# Nanobody substitutions against excinuclease ABC subunit C

The target is bacterial excinuclease ABC subunit C, possibly a single domain of it.

Target sequence: MYYVYVLRSKKDGKLYTGFTENPEKRLKKHNTGEVLSTKGRGPFEIVYFEGCKNKTDALHREIYLKTSWGKRYVKNRIKNYMKIQNKLATVG

Starting nanobody, numbered sequentially along the chain: QVQLVESGGGLVQPGGRLRLSCAASGFTSSILMVQWYRQSPGTERELVAAIIFIGGPTDYGDSVKGRFTISRDNAKTTVYLEMNSLKPEDTATYYCSARTEDDDYWGRGTQVTVSS

All structures and binding outcomes here are computed; none is measured in an experiment.

## Design 1

Binder Asp104, in CDR3, hydrogen-bonds to target Tyr16 and Ser37. True or false: with D104G, the binder no longer binds as well as the starting design, our first incumbent?

Prediction: True, it binds less well. Gly104 only grazes target Leu36 and Ser37, and the lost hydrogen bonds probably explain the drop. Asp104 stays.

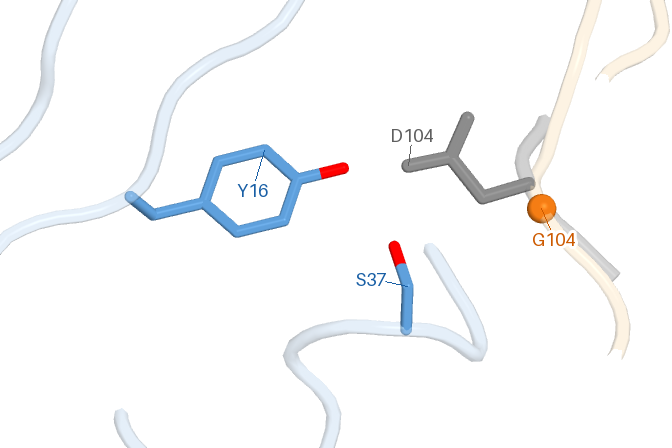
D104G near target Tyr16 and Ser37, with the old side chain gray, the new orange and target residues blue. Dashes in these pictures mark polar contacts in a single prediction; some don't hold up in repeat predictions, and the text doesn't count them.

## Design 2

Binder Leu32 rests against target Phe19 and Leu59, and binder Asp59 against target Ile63. If the L32P, D59G variant were built, would it beat the incumbent?

Prediction: Probably not; it would fall far short. No reliable binding arrangement emerges. Proline may distort CDR1, but either substitution could be responsible.

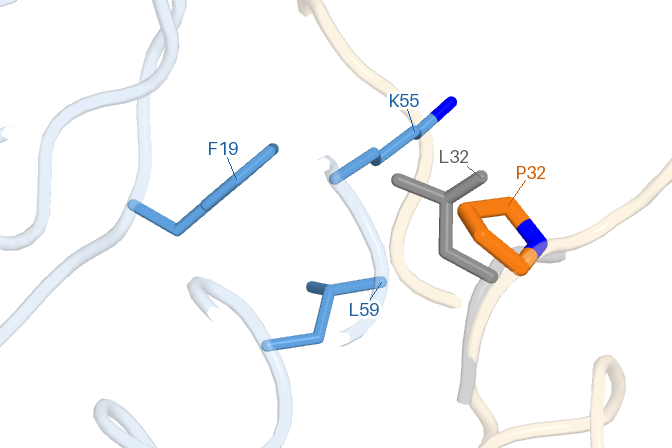
L32P beside target Phe19, Lys55 and Leu59.

## Design 3

In the binder's CDR3, Arg99 forms a salt bridge with target Glu62, hydrogen-bonds to Tyr16 and touches Phe19. Good or bad for binding: R99Y?

Prediction: Very bad. The binder cannot be placed with confidence. A rigid aromatic ring may fit poorly among the charged groups here.

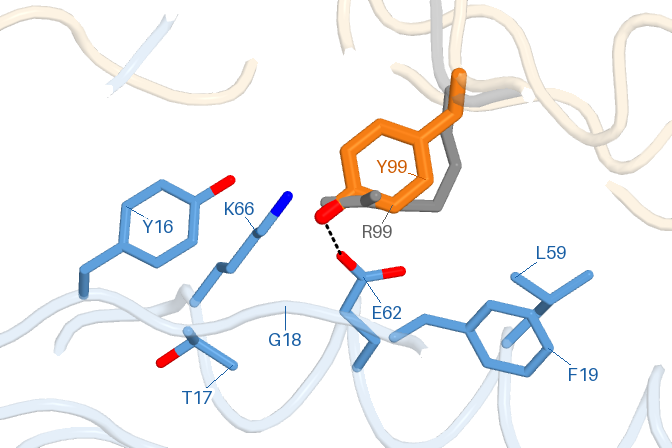
R99Y among target Tyr16, Phe19, Glu62 and Lys66.

## Design 4

Binder Ile52 nestles against the target's helical residues Thr56, Leu59, His60 and Ile63, while binder Tyr105 touches target Leu36. Would you expect I52T with Y105V to loosen the binder's hold?

Prediction: Yes, it loosens. The new contacts are uncertain. Both substitutions remove nonpolar surface, a plausible cost that cannot be assigned to either alone.

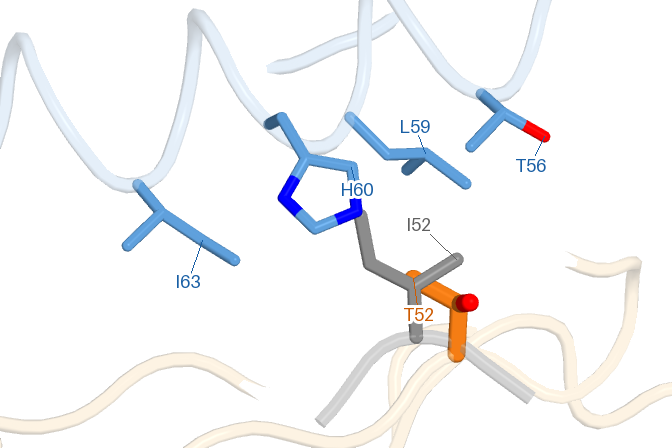
I52T against target Thr56, Leu59, His60 and Ile63.

## Design 5

R99V puts a short, branched side chain where binder Arg99 reaches target Tyr16 and Glu62. Is it something I'd regret ordering?

Prediction: Probably; binding gets worse. There is no dependable structure to inspect, but valine's side chain cannot replace arginine's polar bonds, which may explain the loss.

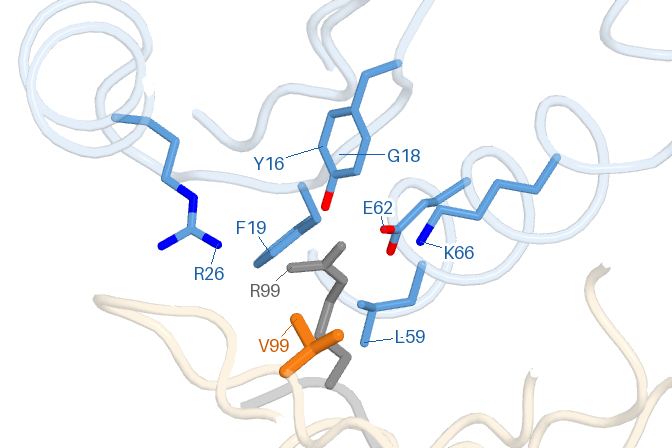
R99V with target Tyr16, Arg26, Glu62 and Lys66.

## Design 6

Binder Arg99 pairs with target Glu62 but also lies near the target's positive Arg26 and Lys66. True or false: with R99E, the binder no longer matches the incumbent?

Prediction: False; it binds better now. Glu99 forms a salt bridge with target Lys66, and binder Asp103 gains a hydrogen bond to the target's Ser37 backbone. These gains seem to outweigh the new repulsion from target Glu62 and lost contacts with target Leu59 and Trp69. R99E is carried forward.

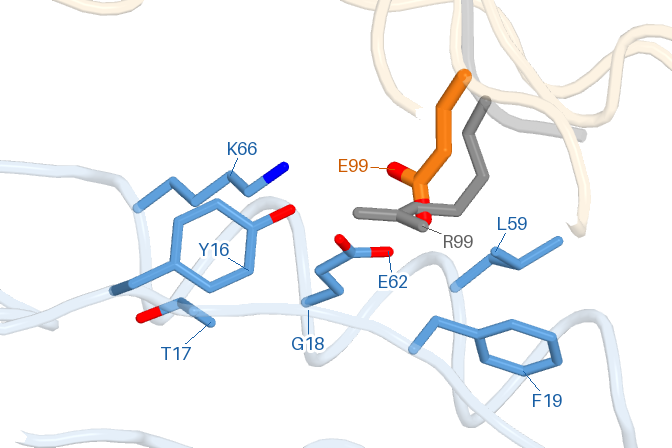
R99E amid target Tyr16, Phe19, Glu62 and Lys66.

## Design 7

Binder Asp104 hydrogen-bonds to target Tyr16. Assuming the D104E variant were built, would it outdo the incumbent?

Prediction: Probably not; they'd be about even. The longer Glu104 makes a salt bridge to target Lys66 instead of bonding to Tyr16, apparently a fair trade. Binder Tyr105 also settles against target Leu36. The incumbent stays.

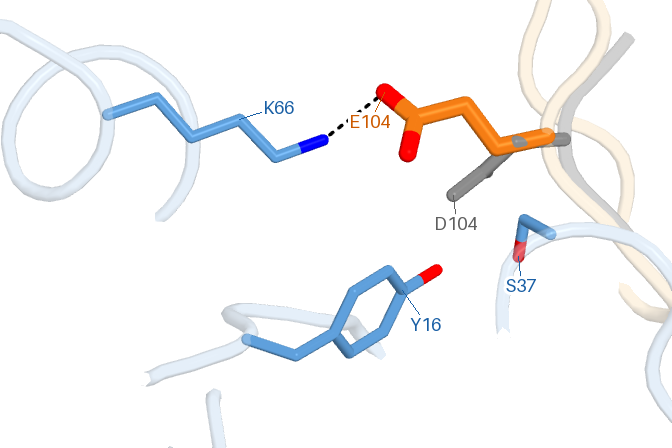
D104E near target Tyr16, Ser37 and Lys66.

## Design 8

Binder Glu99 pairs with target Lys66, close to Glu62. Good or bad for binding: E99M?

Prediction: Bad, by a wide margin. Met99 lies against target Phe19 and Glu62, but the salt bridge is gone. Binder Asp103 also loses its bonds to target Ser37, and binder Met33 its contact with target Glu62. Nonpolar packing seems a poor replacement for these interactions.

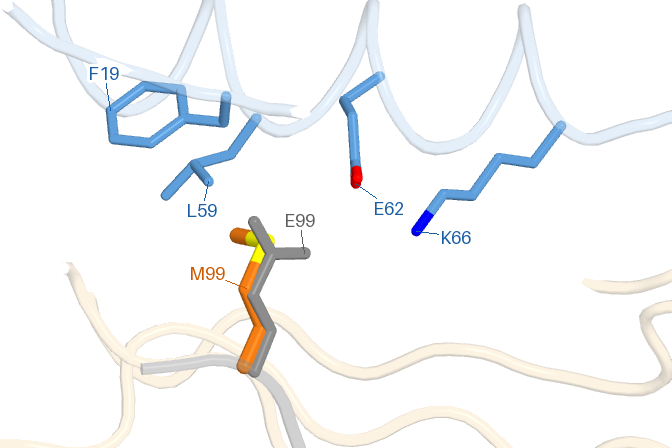
E99M beside target Phe19, Glu62 and Lys66.

## Design 9

Binder Glu99 bridges to target Lys66, and binder Asp102 has a backbone hydrogen bond with target Arg26. Would I regret ordering E99L with D102H?

Prediction: Probably; binding gets much worse. No trustworthy complex emerges. Removing two acids beside positive target residues is a likely cause, though their separate effects are unknown.

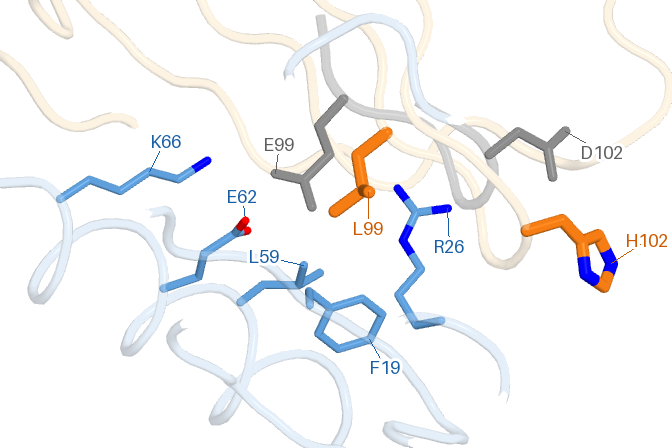
E99L and D102H with target Arg26, Glu62 and Lys66.

## Design 10

Binder Ile52, in CDR2, fits against target Leu59, His60 and Ile63. Would you expect I52Y to loosen the hold?

Prediction: Yes, it loosens greatly. The binder's placement becomes uncertain, perhaps because tyrosine is too bulky to sit against this helix.

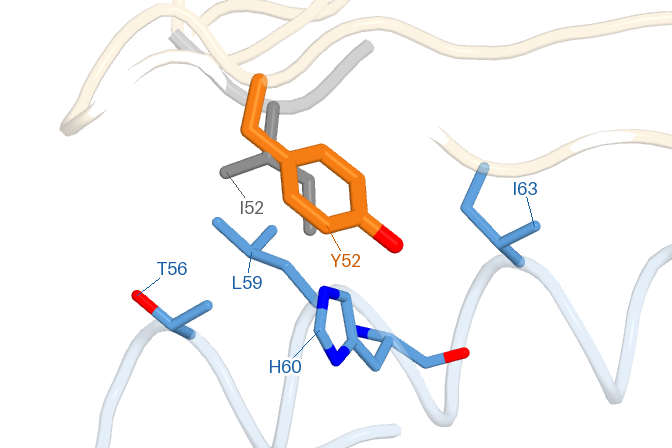
I52Y facing target Thr56, Leu59, His60 and Ile63.

## Design 11

Binder Gln35 only brushes target Lys66, the salt-bridge partner of binder Glu99. True or false: with Q35Y and E99Q, the binder falls behind the incumbent?

Prediction: False; it binds about as well. Gln99 hydrogen-bonds to target Glu62, while Tyr35 leans on target Lys66 and hydrogen-bonds to it. Together with contacts gained elsewhere, these may offset the missing salt bridge. Neither substitution is kept.

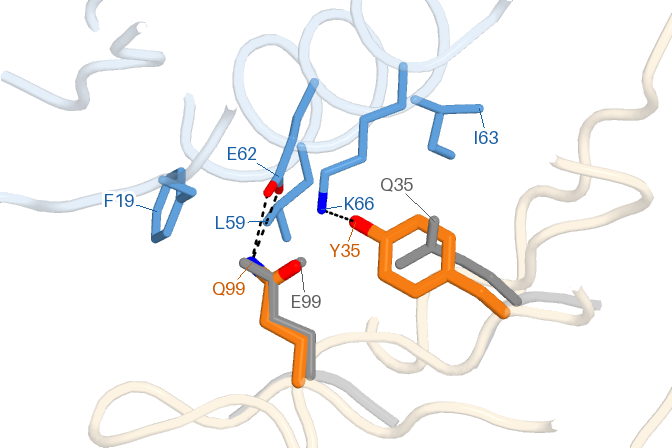
Q35Y and E99Q around target Glu62, Ile63 and Lys66.

## Design 12

Binder Asp102 has a backbone bond with target Arg26, and binder Asp103 grips the target loop at Val35, Leu36 and Ser37. If built, would a D102S, D103G variant beat the incumbent?

Prediction: Probably not; it would trail far behind. Its contacts cannot be assigned reliably. Losing the aspartate side chains may release the target loop, and glycine may make CDR3 floppier.

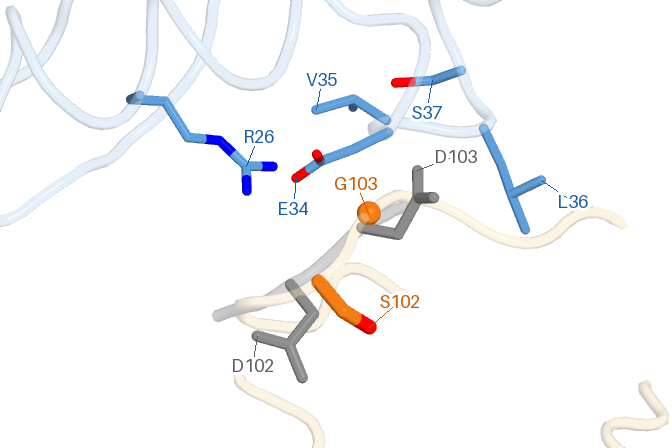
D102S and D103G by target Arg26, Val35, Leu36 and Ser37.

## Design 13

Binder Leu32 touches target Phe19 and Leu59, and binder Ile52 touches target Leu59, His60 and Ile63. Good or bad for binding: L32M with I52L?

Prediction: Bad. Met32 loses target Leu59, and Leu52 loses target His60. Both remain hydrophobic, which suggests that shape also matters on this patch.

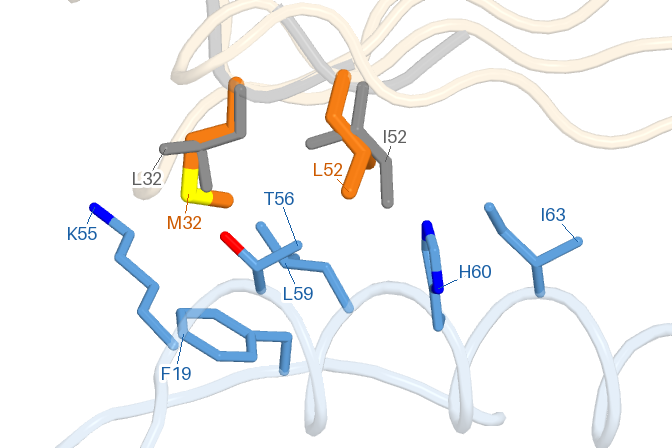
L32M and I52L against target Phe19, Leu59, His60 and Ile63.

## Design 14

Binder Tyr105 makes only glancing contact with target Leu36. Would you expect Y105F to weaken the hold?

Prediction: No, the hold is essentially unchanged. Phe105 is just as peripheral, so the hydroxyl appears dispensable. Binder Asp62 regains a hydrogen bond to target Trp69 without clear benefit, and Tyr105 stays.

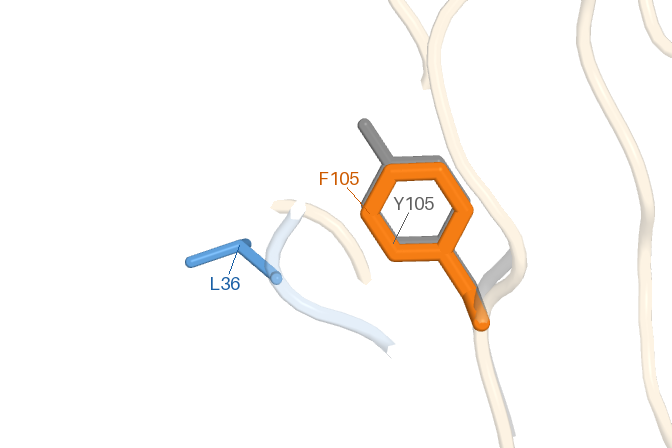
Y105F next to target Leu36.

## Design 15

Binder Asp103 hydrogen-bonds to target Ser37 and to the backbone of Leu36 and Ser37. Is D103E an order I'd regret?

Prediction: Probably; binding gets worse. Glu103 loses those bonds and merely skims target Arg26, Glu34 and Val35. With the charge unchanged, the extra length is the likely problem.

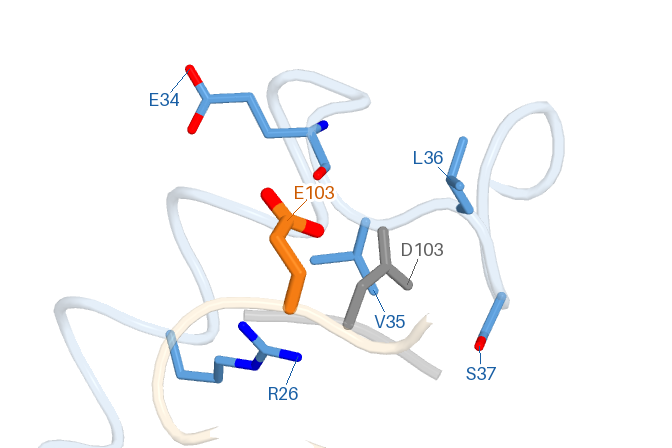
D103E alongside target Arg26, Glu34, Val35, Leu36 and Ser37.

## Design 16

Binder Asp59, in CDR2, scarcely reaches target Ile63. True or false: with D59Y, the binder binds less well than the incumbent?

Prediction: False; it binds better. Tyr59 lies against target Ile63 and Thr67, its ring probably covering surface that the small, charged aspartate leaves exposed. D59Y joins R99E in the incumbent.

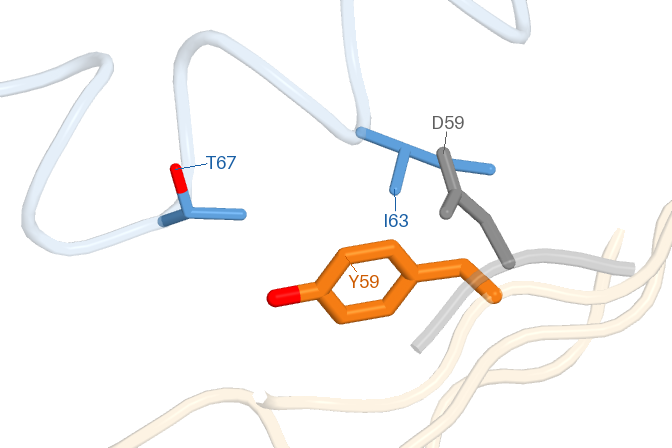
D59Y beside target Ile63 and Thr67.

## Design 17

Binder Pro57 touches target His60, and binder Tyr59 covers target Ile63 and Thr67. Assuming a P57I, Y59D variant were built, would it beat the incumbent?

Prediction: Probably not; they'd be roughly level. Ile57 keeps the contact with target His60, and Asp59 hydrogen-bonds to that histidine. This may compensate for losing both the ring and binder Ile54's contact with target Lys55. The incumbent stays.

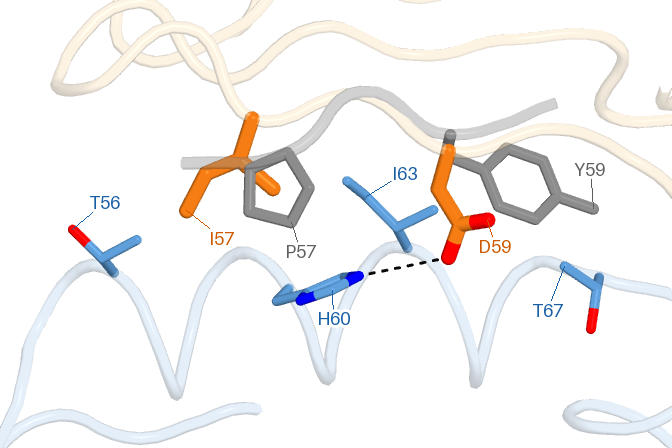
P57I and Y59D near target His60, Ile63 and Thr67.

## Design 18

Binder Met33, in CDR1, rests on target Glu62 and Ile63, while binder Asp104 hydrogen-bonds to target Tyr16 and Ser37. Good or bad for binding: M33V with D104E?

Prediction: Good. Val33 meets the target's nonpolar Leu59 and Ile63, Glu104 bonds to both target Tyr16 and Lys66, and binder Ile52 picks up target Thr56. D104E alone is neutral in design 7, so the gain may come from valine or from the combination in this newer background. Both are carried forward.

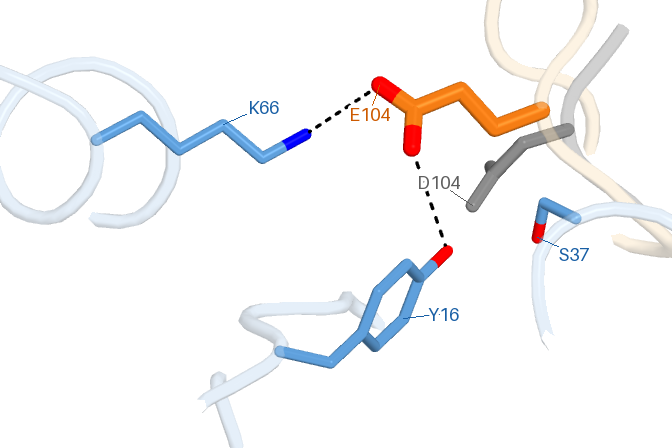
D104E with target Tyr16, Ser37 and Lys66.

## Design 19

Binder Ala50 sits against target Ile63, and binder Tyr105 grazes target Leu36. Would you expect A50Q with Y105R to loosen the hold?

Prediction: Yes, sharply. No convincing bound arrangement is found. Glutamine may crowd the target helix, or arginine may upset the acidic CDR3. Neither is kept.

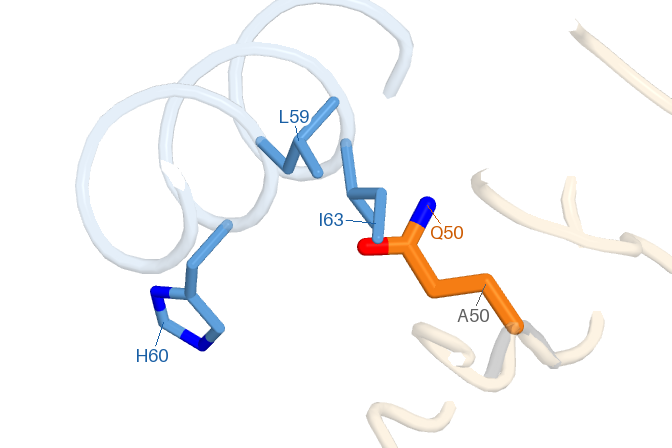
A50Q, laid onto the earlier design's pose, near target Leu59, His60 and Ile63.

## What does this target want from a binder?

The best design overall is design 18, carrying M33V, D59Y, R99E and D104E. It is predicted to bind far better than the start, with moderate confidence in the modelled interface.

Final sequence: QVQLVESGGGLVQPGGRLRLSCAASGFTSSILVVQWYRQSPGTERELVAAIIFIGGPTYYGDSVKGRFTISRDNAKTTVYLEMNSLKPEDTATYYCSAETEDDEYWGRGTQVTVSS

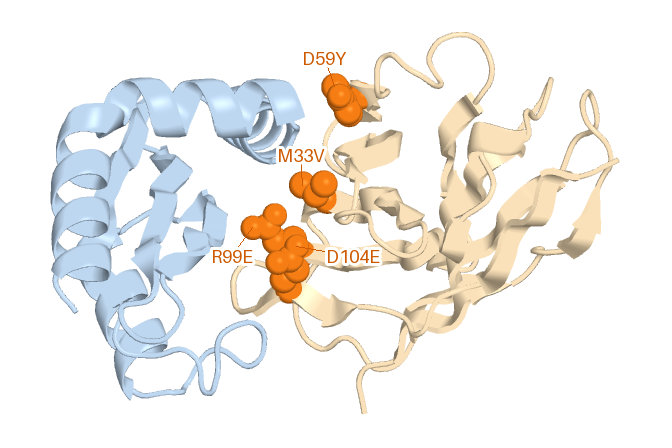
The final complex, with the target pale blue, the binder pale orange and changed side chains as orange spheres.

The predictions favor closely fitted nonpolar side chains over the target helix around Leu59 and Ile63. The binder supplies Leu32, Val33, a small Ala50 and a branched Ile52, with its aromatic Tyr59 extending the patch to target Thr67.

They also favor an acidic CDR3. Binder Glu99 and Glu104 pair with target Lys66, binder Glu101 pairs with target Lys55, and binder Asp102 makes a backbone bond with target Arg26. The binder's short Asp103 holds the target loop at Leu36 and Ser37.

The changes to avoid, by these predictions, are hydrophobic or aromatic residues at binder position 99, a bulky ring at 52, a longer acid at 103 and glycine at 104.